# Side-chain changes in a nanobody against an eL8/eL30-family protein

The target was a ribosomal protein eL8/eL30/eS12/Gadd45 domain-containing protein from Bacilli, possibly a single domain of it: MHDNRQKVLNLLGLARRANKLVTGQDLVLAAIRKQKVALVFLAHDGGASSQKKFTDKAHFYQIPLVTDFTRDELTNATGMARSVIGVNDQGFAKQMKAYLRKQEDDT

The starting binder was a 120-residue nanobody: QVQLVESGGGMVQPGGSLRLSCAASGFTLNNFSLSWVRRAPGKGPEWVSTIFAYSDHTDYADSVKGRFTISRDNAKNTLYLQMNSLKPEDTALYYCAKRSILIPGEYSYWGQGTQVTVSS

Modelled complex:
Amino acid sequence: MHDNRQKVLNLLGLARRANKLVTGQDLVLAAIRKQKVALVFLAHDGGASSQKKFTDKAHFYQIPLVTDFTRDELTNATGMARSVIGVNDQGFAKQMKAYLRKQEDDT
Amino acid sequence: QVQLVESGGGMVQPGGSLRLSCAASGFTLNNFSLSWVRRAPGKGPEWVSTIFAYSDHTDYADSVKGRFTISRDNAKNTLYLQMNSLKPEDTALYYCAKRSILIPGEYSYWGQGTQVTVSS
């Protein structure tokens, strides 16, 4: 059981209810290019072409990109059937990144 | 301490098969996305395959699709790469690596690598 992973999913639900998410491939890509998104989630089971496109763009524009969640996990957390989600609020993104860094160091 | 130890490399003729293993200690493999990455002589690192955290979803480089299979045995905390229909261009030092959660093209830990040589 990984508390930090679930805390990130819980925060995604809160961010959705606060209208602090960007969804849709074109809208999220535009937000990455304009630096209008602080953190992006891309479901790893959403298709190989999306993985490369978002990985390349996130790397170029230095936006953190998380691919460790499934489409079902993101859908259950937000109530939206989406493969890609951008977080456009710095407060939510900062707290999500803090939990993800803790997960990175977890054993 | 986090440790990744690859094994199973060797010399094989074209068309042959090998199974690489990566024994992990100091962390639970299923909690993280794991990749195989290879370095051919005189080349930089080339991503081969990934198995994702908490799921059995896998992804492969185009050059190995249909020939290589990544898998994980959670009871043994071990990652595998089954390599079939090997070609001379598959010759490389193969590493298993623990992916960064925030930067998918970066890795937080690497093994020492195991050499695969495909030649007549």

Residues are numbered sequentially along each chain, not by an antibody scheme. The site included the target's loop residues His44, Asp45 and Pro64 to Asp68, its N-terminal His2 and Arg5, and a helix bearing Leu100, Gln103 and Glu104. Of the nanobody's three binding loops, CDR1 met target Asp68, Glu104 and Asp106, CDR2 faced His44 and the N-terminus, and CDR3 lay against the Pro64 loop and the helix.

All structures and binding outcomes here were predicted by computation, not measured. Each variant was made from the best design so far, the incumbent, and compared with it. Every change was in the nanobody.

Variant 1. Ser55Tyr replaced a CDR2 serine that hydrogen-bonded to target His44. The modelled interface deteriorated. The tyrosine packed against target Thr70 and Glu73 and hydrogen-bonded to the latter, while binder His57 picked up a bond to His44. These additions apparently did not make up for the fit of the small serine.

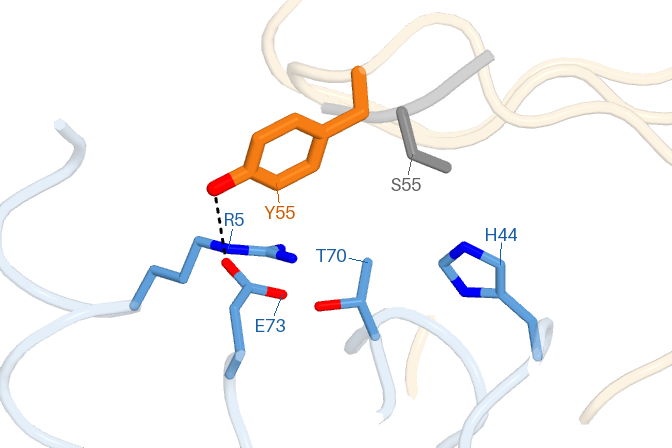
Ser55Tyr near target His44, Thr70 and Glu73, with the old side chain gray, the new one orange and target residues blue. Throughout, dashed lines are the polar contacts of just the one model drawn; the text follows the consensus of the predictions, so the two can differ.

Variant 2. Asn31Ser in CDR1 came with Ser100Leu in CDR3, at positions that only grazed target Gln103 and Glu104, respectively. The modelled interface deteriorated sharply, and no reliable binding arrangement emerged. Such faint original contacts did not explain the loss, and neither change could be blamed alone.

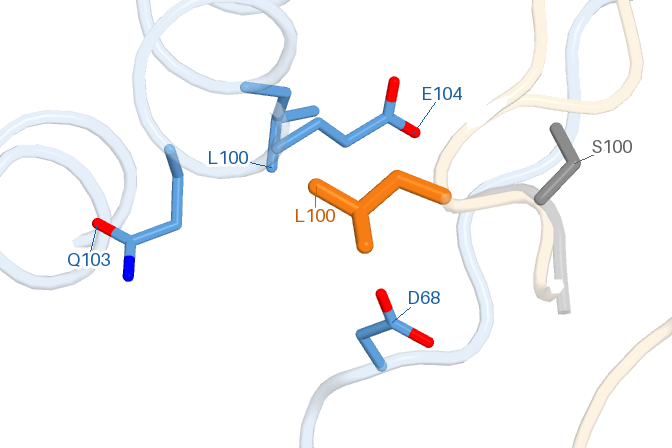
Ser100Leu with target Asp68, Leu100, Gln103 and Glu104.

Variant 3. Ile101Asn altered a CDR3 residue that rested against target Leu100, Gln103 and Glu104 and hydrogen-bonded to Glu104 through its backbone. A large deterioration of the modelled interface followed, leaving the nanobody's placement uncertain. Asparagine is similar in size but polar, so the helix probably needed a hydrophobic partner here.

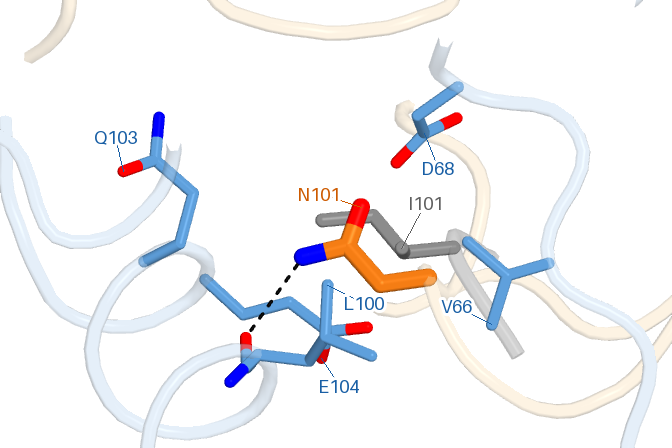
Ile101Asn among target Val66, Leu100, Gln103 and Glu104.

Variant 4. Tyr54Trp enlarged the CDR2 ring that lay against target His2 and Arg5. The modelled interface deteriorated. Tryptophan kept the Arg5 contact but lost His2, suggesting that tyrosine's shape or hydroxyl better suited the target's N-terminus.

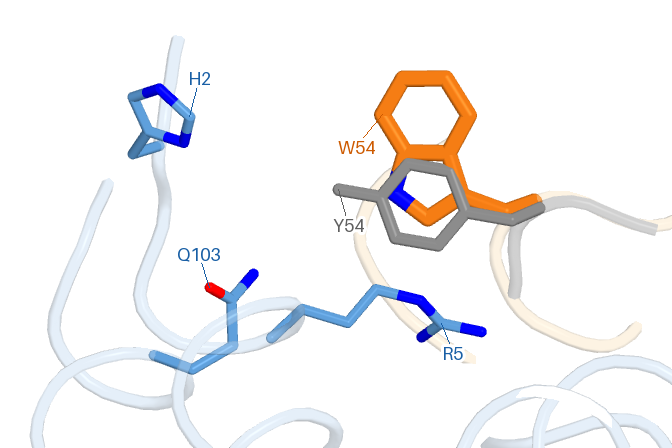
Tyr54Trp beside target His2, Arg5 and Gln103.

Variant 5. Asn31Arg lengthened a residue that brushed target Gln103, and Tyr54Gly removed the ring resting on target His2 and Arg5. Together they made the modelled interface deteriorate. Arg31 formed a salt bridge with target Asp106 and a backbone hydrogen bond to Gln103, but Gly54 held no lasting contact. The lost packing may have outweighed the new charge pair.

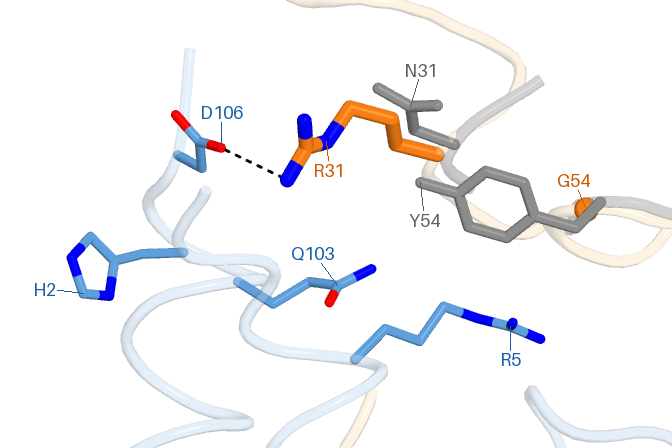
Asn31Arg and Tyr54Gly with target His2, Arg5, Gln103 and Asp106.

Variant 6. Asn31Tyr was paired with Ala53Pro in CDR2. The asparagine had lightly touched target Gln103, and the alanine had skimmed target Arg5, His44 and Asp68. The modelled interface deteriorated severely. With no dependable model of the complex, contacts could not show which change was responsible.

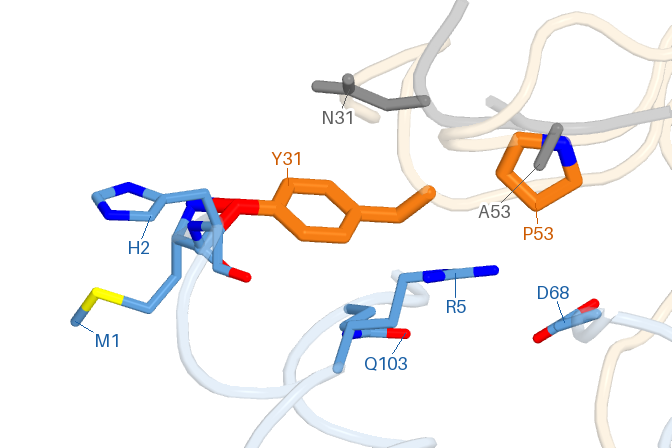
Asn31Tyr and Ala53Pro near target His2, Arg5, Asp68 and Gln103.

Variant 7. Phe32Tyr added a hydroxyl to the CDR1 ring packed against target Glu104 and Asp106. The result was a deterioration of the modelled interface. Tyrosine stayed on Glu104 and hydrogen-bonded to the target backbone at Gln103 and Asp106. A hydroxyl must shed water to enter an interface, and these bonds perhaps did not repay that cost.

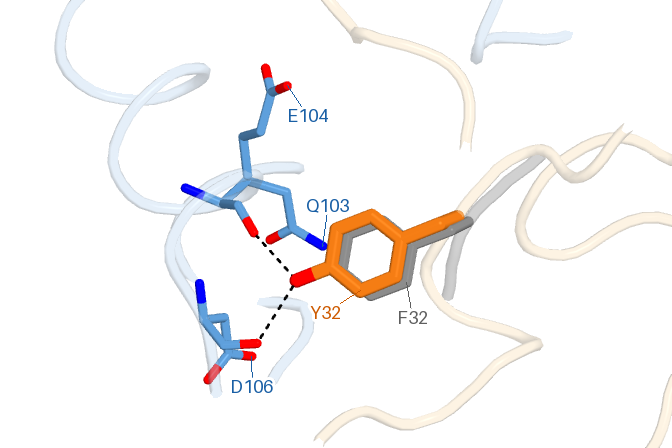
Phe32Tyr beside target Gln103, Glu104 and Asp106.

Variant 8. Phe27Tyr changed a CDR1 residue that scarcely reached target Thr107, while Tyr54Arg replaced the ring on target His2 and Arg5. The modelled interface deteriorated. Tyr27 packed against Thr107, and Arg54 formed a salt bridge with target Asp3 but lay against the likewise positive Arg5, where repulsion may have offset the gain. Elsewhere, binder Ile101 traded target Gln103 for Asp68, and binder Leu102 reached target Lys97.

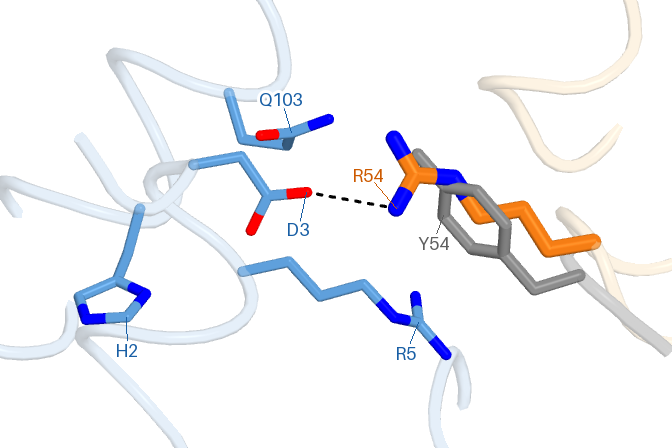
Tyr54Arg with target His2, Asp3 and Arg5.

Variant 9. Ala53Pro alone replaced the alanine that skimmed target Arg5, His44 and Asp68. The modelled interface improved, and this variant became the incumbent. Proline packed against Asp68, and its ring may also have steadied CDR2 by restricting the backbone. In hindsight, the loss in variant 6 probably arose from Asn31Tyr or from the combination.

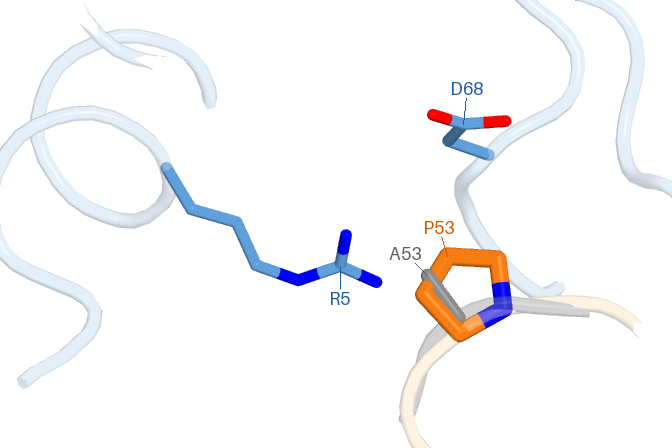
Ala53Pro next to target Arg5 and Asp68.

Variant 10. Phe52Asn and Ser55Asn changed two CDR2 partners of target His44, a ring that packed against it and a serine that hydrogen-bonded to it. The modelled interface deteriorated greatly, and the nanobody could not be placed with confidence. Disturbing both contacts with His44 was a plausible cause, though the two effects were not separated.

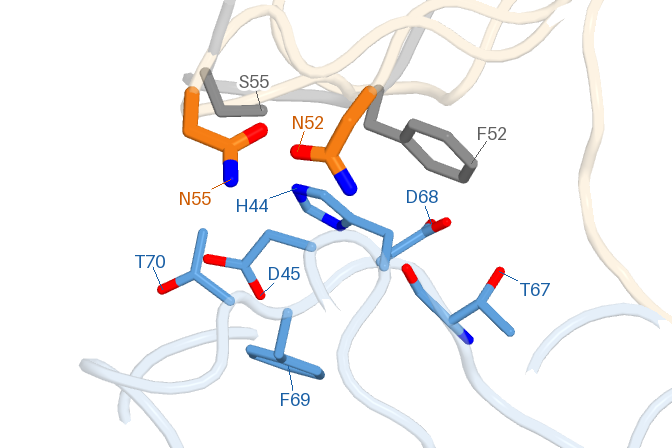
Phe52Asn and Ser55Asn, laid onto the earlier design's pose, near target His44, Asp45, Asp68 and Thr70.

Variant 11. Pro53Arg replaced the proline on target Asp68, and Tyr54Gln replaced the tyrosine that in this incumbent rested on target Arg5. A steep deterioration of the modelled interface left no trustworthy complex. Although arginine could in principle pair with Asp68, exchanging two rings for flexible chains may have cost the loop both shape and packing.

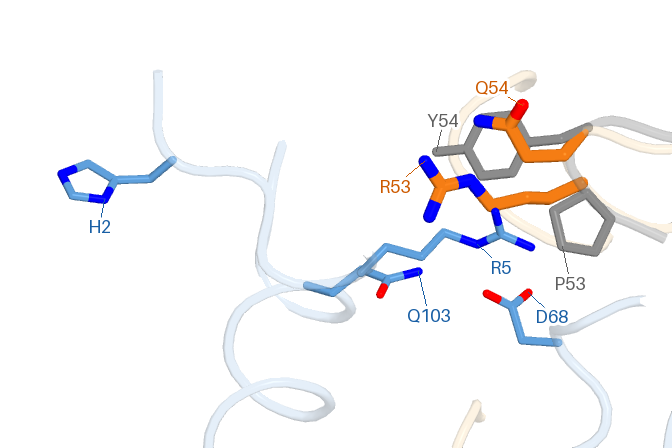
Pro53Arg and Tyr54Gln with target His2, Arg5 and Asp68.

Variant 12. Arg99His and Ser100His altered neighbours in CDR3. The arginine had a hydrogen bond to target Thr67 and a salt bridge with Asp68, whereas the serine merely grazed target Glu104. The modelled interface deteriorated sharply. Both histidines only brushed Glu104, and binder Lys98 lost its bond to that residue's backbone, although binder Pro104 gained contact with target Ala58 and His59. Histidine, shorter and mostly neutral, probably could not stand in for arginine, but the second change may also have contributed.

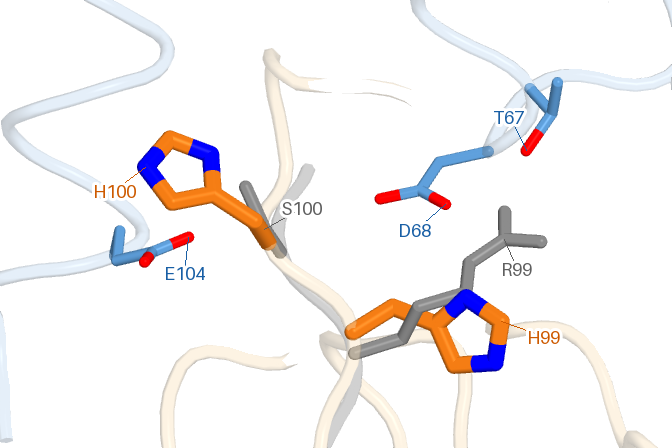
Arg99His and Ser100His beside target Thr67, Asp68 and Glu104.

Variant 13. Tyr54Lys replaced the ring on target Arg5, and Lys98Asn replaced a CDR3 lysine that formed a salt bridge with target Glu104 and hydrogen-bonded to its backbone. The modelled interface deteriorated so far that no reliable arrangement was found. A positive charge near Arg5 and a missing one near Glu104 could each have done harm.

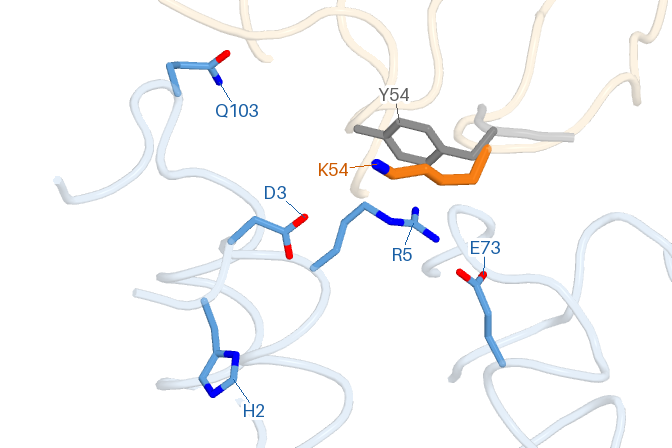
Tyr54Lys near target His2, Asp3 and Arg5.

Variant 14. Ile103Tyr and Gly105Phe put two aromatic rings into CDR3. The isoleucine had hardly touched target Leu65, and the glycine had no consistent contact. This pair improved the modelled interface and was carried forward with Pro53. Tyr103 packed against target Pro64, Phe105 against target Ala58 and His59, and binder Leu102 gained target Lys97. The rings probably helped by covering unused surface, though neither was tested alone.

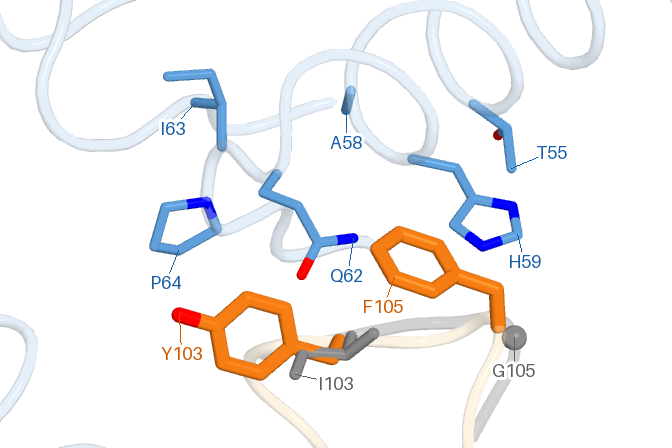
Ile103Tyr and Gly105Phe with target Thr55, Ala58, His59 and Pro64.

Variant 15. Phe27Tyr, now by itself, changed the CDR1 ring in faint contact with target Thr107. The modelled interface deteriorated. Tyr27 settled against Thr107 and binder Lys98 against target Glu104, but binder Arg99 lost its bond to target Thr67, and binder Ile101 again traded target Gln103 for Asp68. A gain at the edge seemed to come with an unfavorable shift in CDR3.

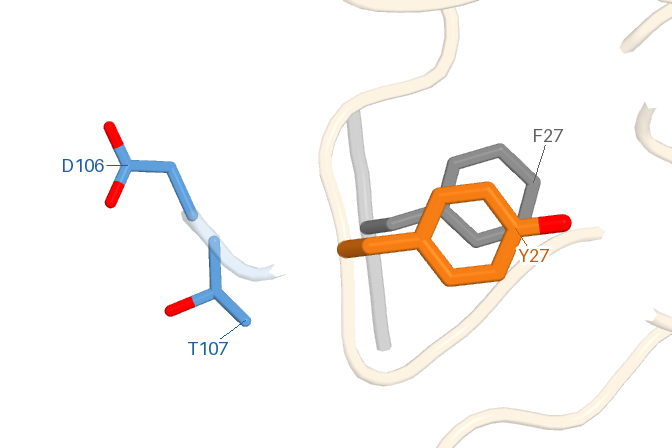
Phe27Tyr beside target Asp106 and Thr107.

Variant 16. Asn31Gln extended the residue grazing target Gln103, and Ser55Arg replaced the serine bonded to target His44. With both in place, the modelled interface deteriorated. Gln31 made a backbone hydrogen bond to Gln103, Arg55 formed a salt bridge with target Glu73, and binder His57 bonded to His44 and packed against target Thr70. As in variant 1, reaching Glu73 may have been a poor exchange for the serine's bond, although position 31 could have shared the blame.

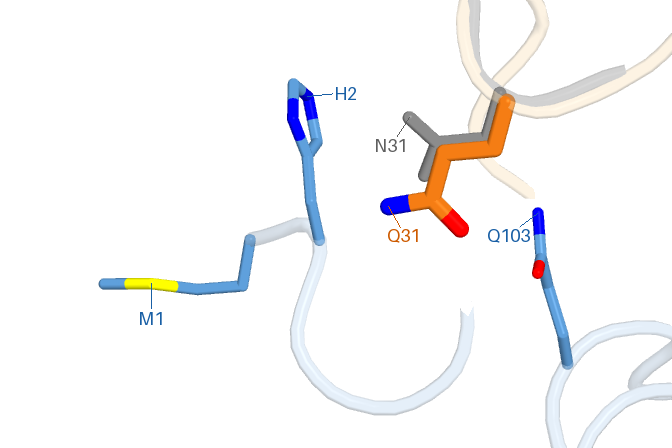
Asn31Gln near target Met1, His2 and Gln103.

Variant 17. Phe52Tyr added a hydroxyl to the ring on target His44, and Glu106Tyr replaced a CDR3 glutamate with no stable target contact. The modelled interface improved, and both changes were kept. Tyr52 remained on His44, while Tyr106 packed against target His59 and hydrogen-bonded to Gln62. Binder Arg99 lost its bond to target Thr67, and binder Leu102 lost contact with target Pro64. The new contacts made Tyr106 the likelier contributor, but no variant isolated it.

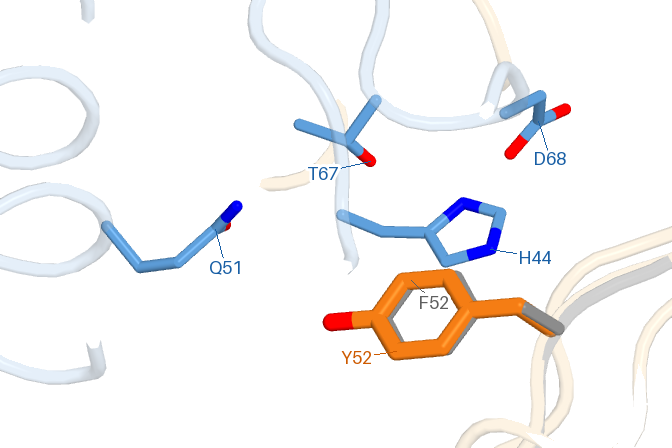
Phe52Tyr with target His44, Gln51, Thr67 and Asp68.

Variant 17 was the best design overall, carrying Phe52Tyr, Ala53Pro, Ile103Tyr, Gly105Phe and Glu106Tyr. Its modelled interface was greatly improved over the start and was predicted with confidence.

Its sequence was: QVQLVESGGGMVQPGGSLRLSCAASGFTLNNFSLSWVRRAPGKGPEWVSTIYPYSDHTDYADSVKGRFTISRDNAKNTLYLQMNSLKPEDTALYYCAKRSILYPFYYSYWGQGTQVTVSS

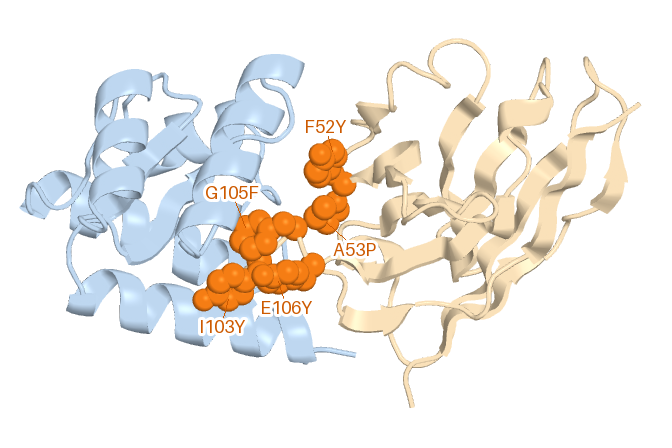
The final complex, with the target pale blue, the nanobody pale orange and side chains that differ from the start as orange spheres.

The predictions favored a CDR3 with a hydrophobic centre: Ile101 and Leu102 against the target helix around Leu100, with the Leu102 backbone bonded to that of target Leu65 and Pro104 resting on the same residue. They also favored aromatic side chains at binder positions 103, 105 and 106, covering target Pro64 and the helix bearing Thr55, Ala58 and His59. Binder Lys98 and Ser108 supplied polar partners for target Glu104, as binder Ser33 did for target Asp68.

In CDR2, the preferred pattern was an aromatic ring at 52, serine at 55 and histidine at 57 around target His44, with proline at 53 on target Asp68 and tyrosine at 54 on target His2 and Arg5. In CDR1, phenylalanine was favored over tyrosine at both 27 and 32.

The predictions argued against a polar residue at binder position 101, a bulky one at 55, or replacing Tyr54. Variants that changed binder Asn31, Lys98, Arg99 or Ser100 also fared poorly, though each carried two changes. An added hydrogen bond or salt bridge was often not enough, and the modelled gains came with new packing where the binder had previously made little contact.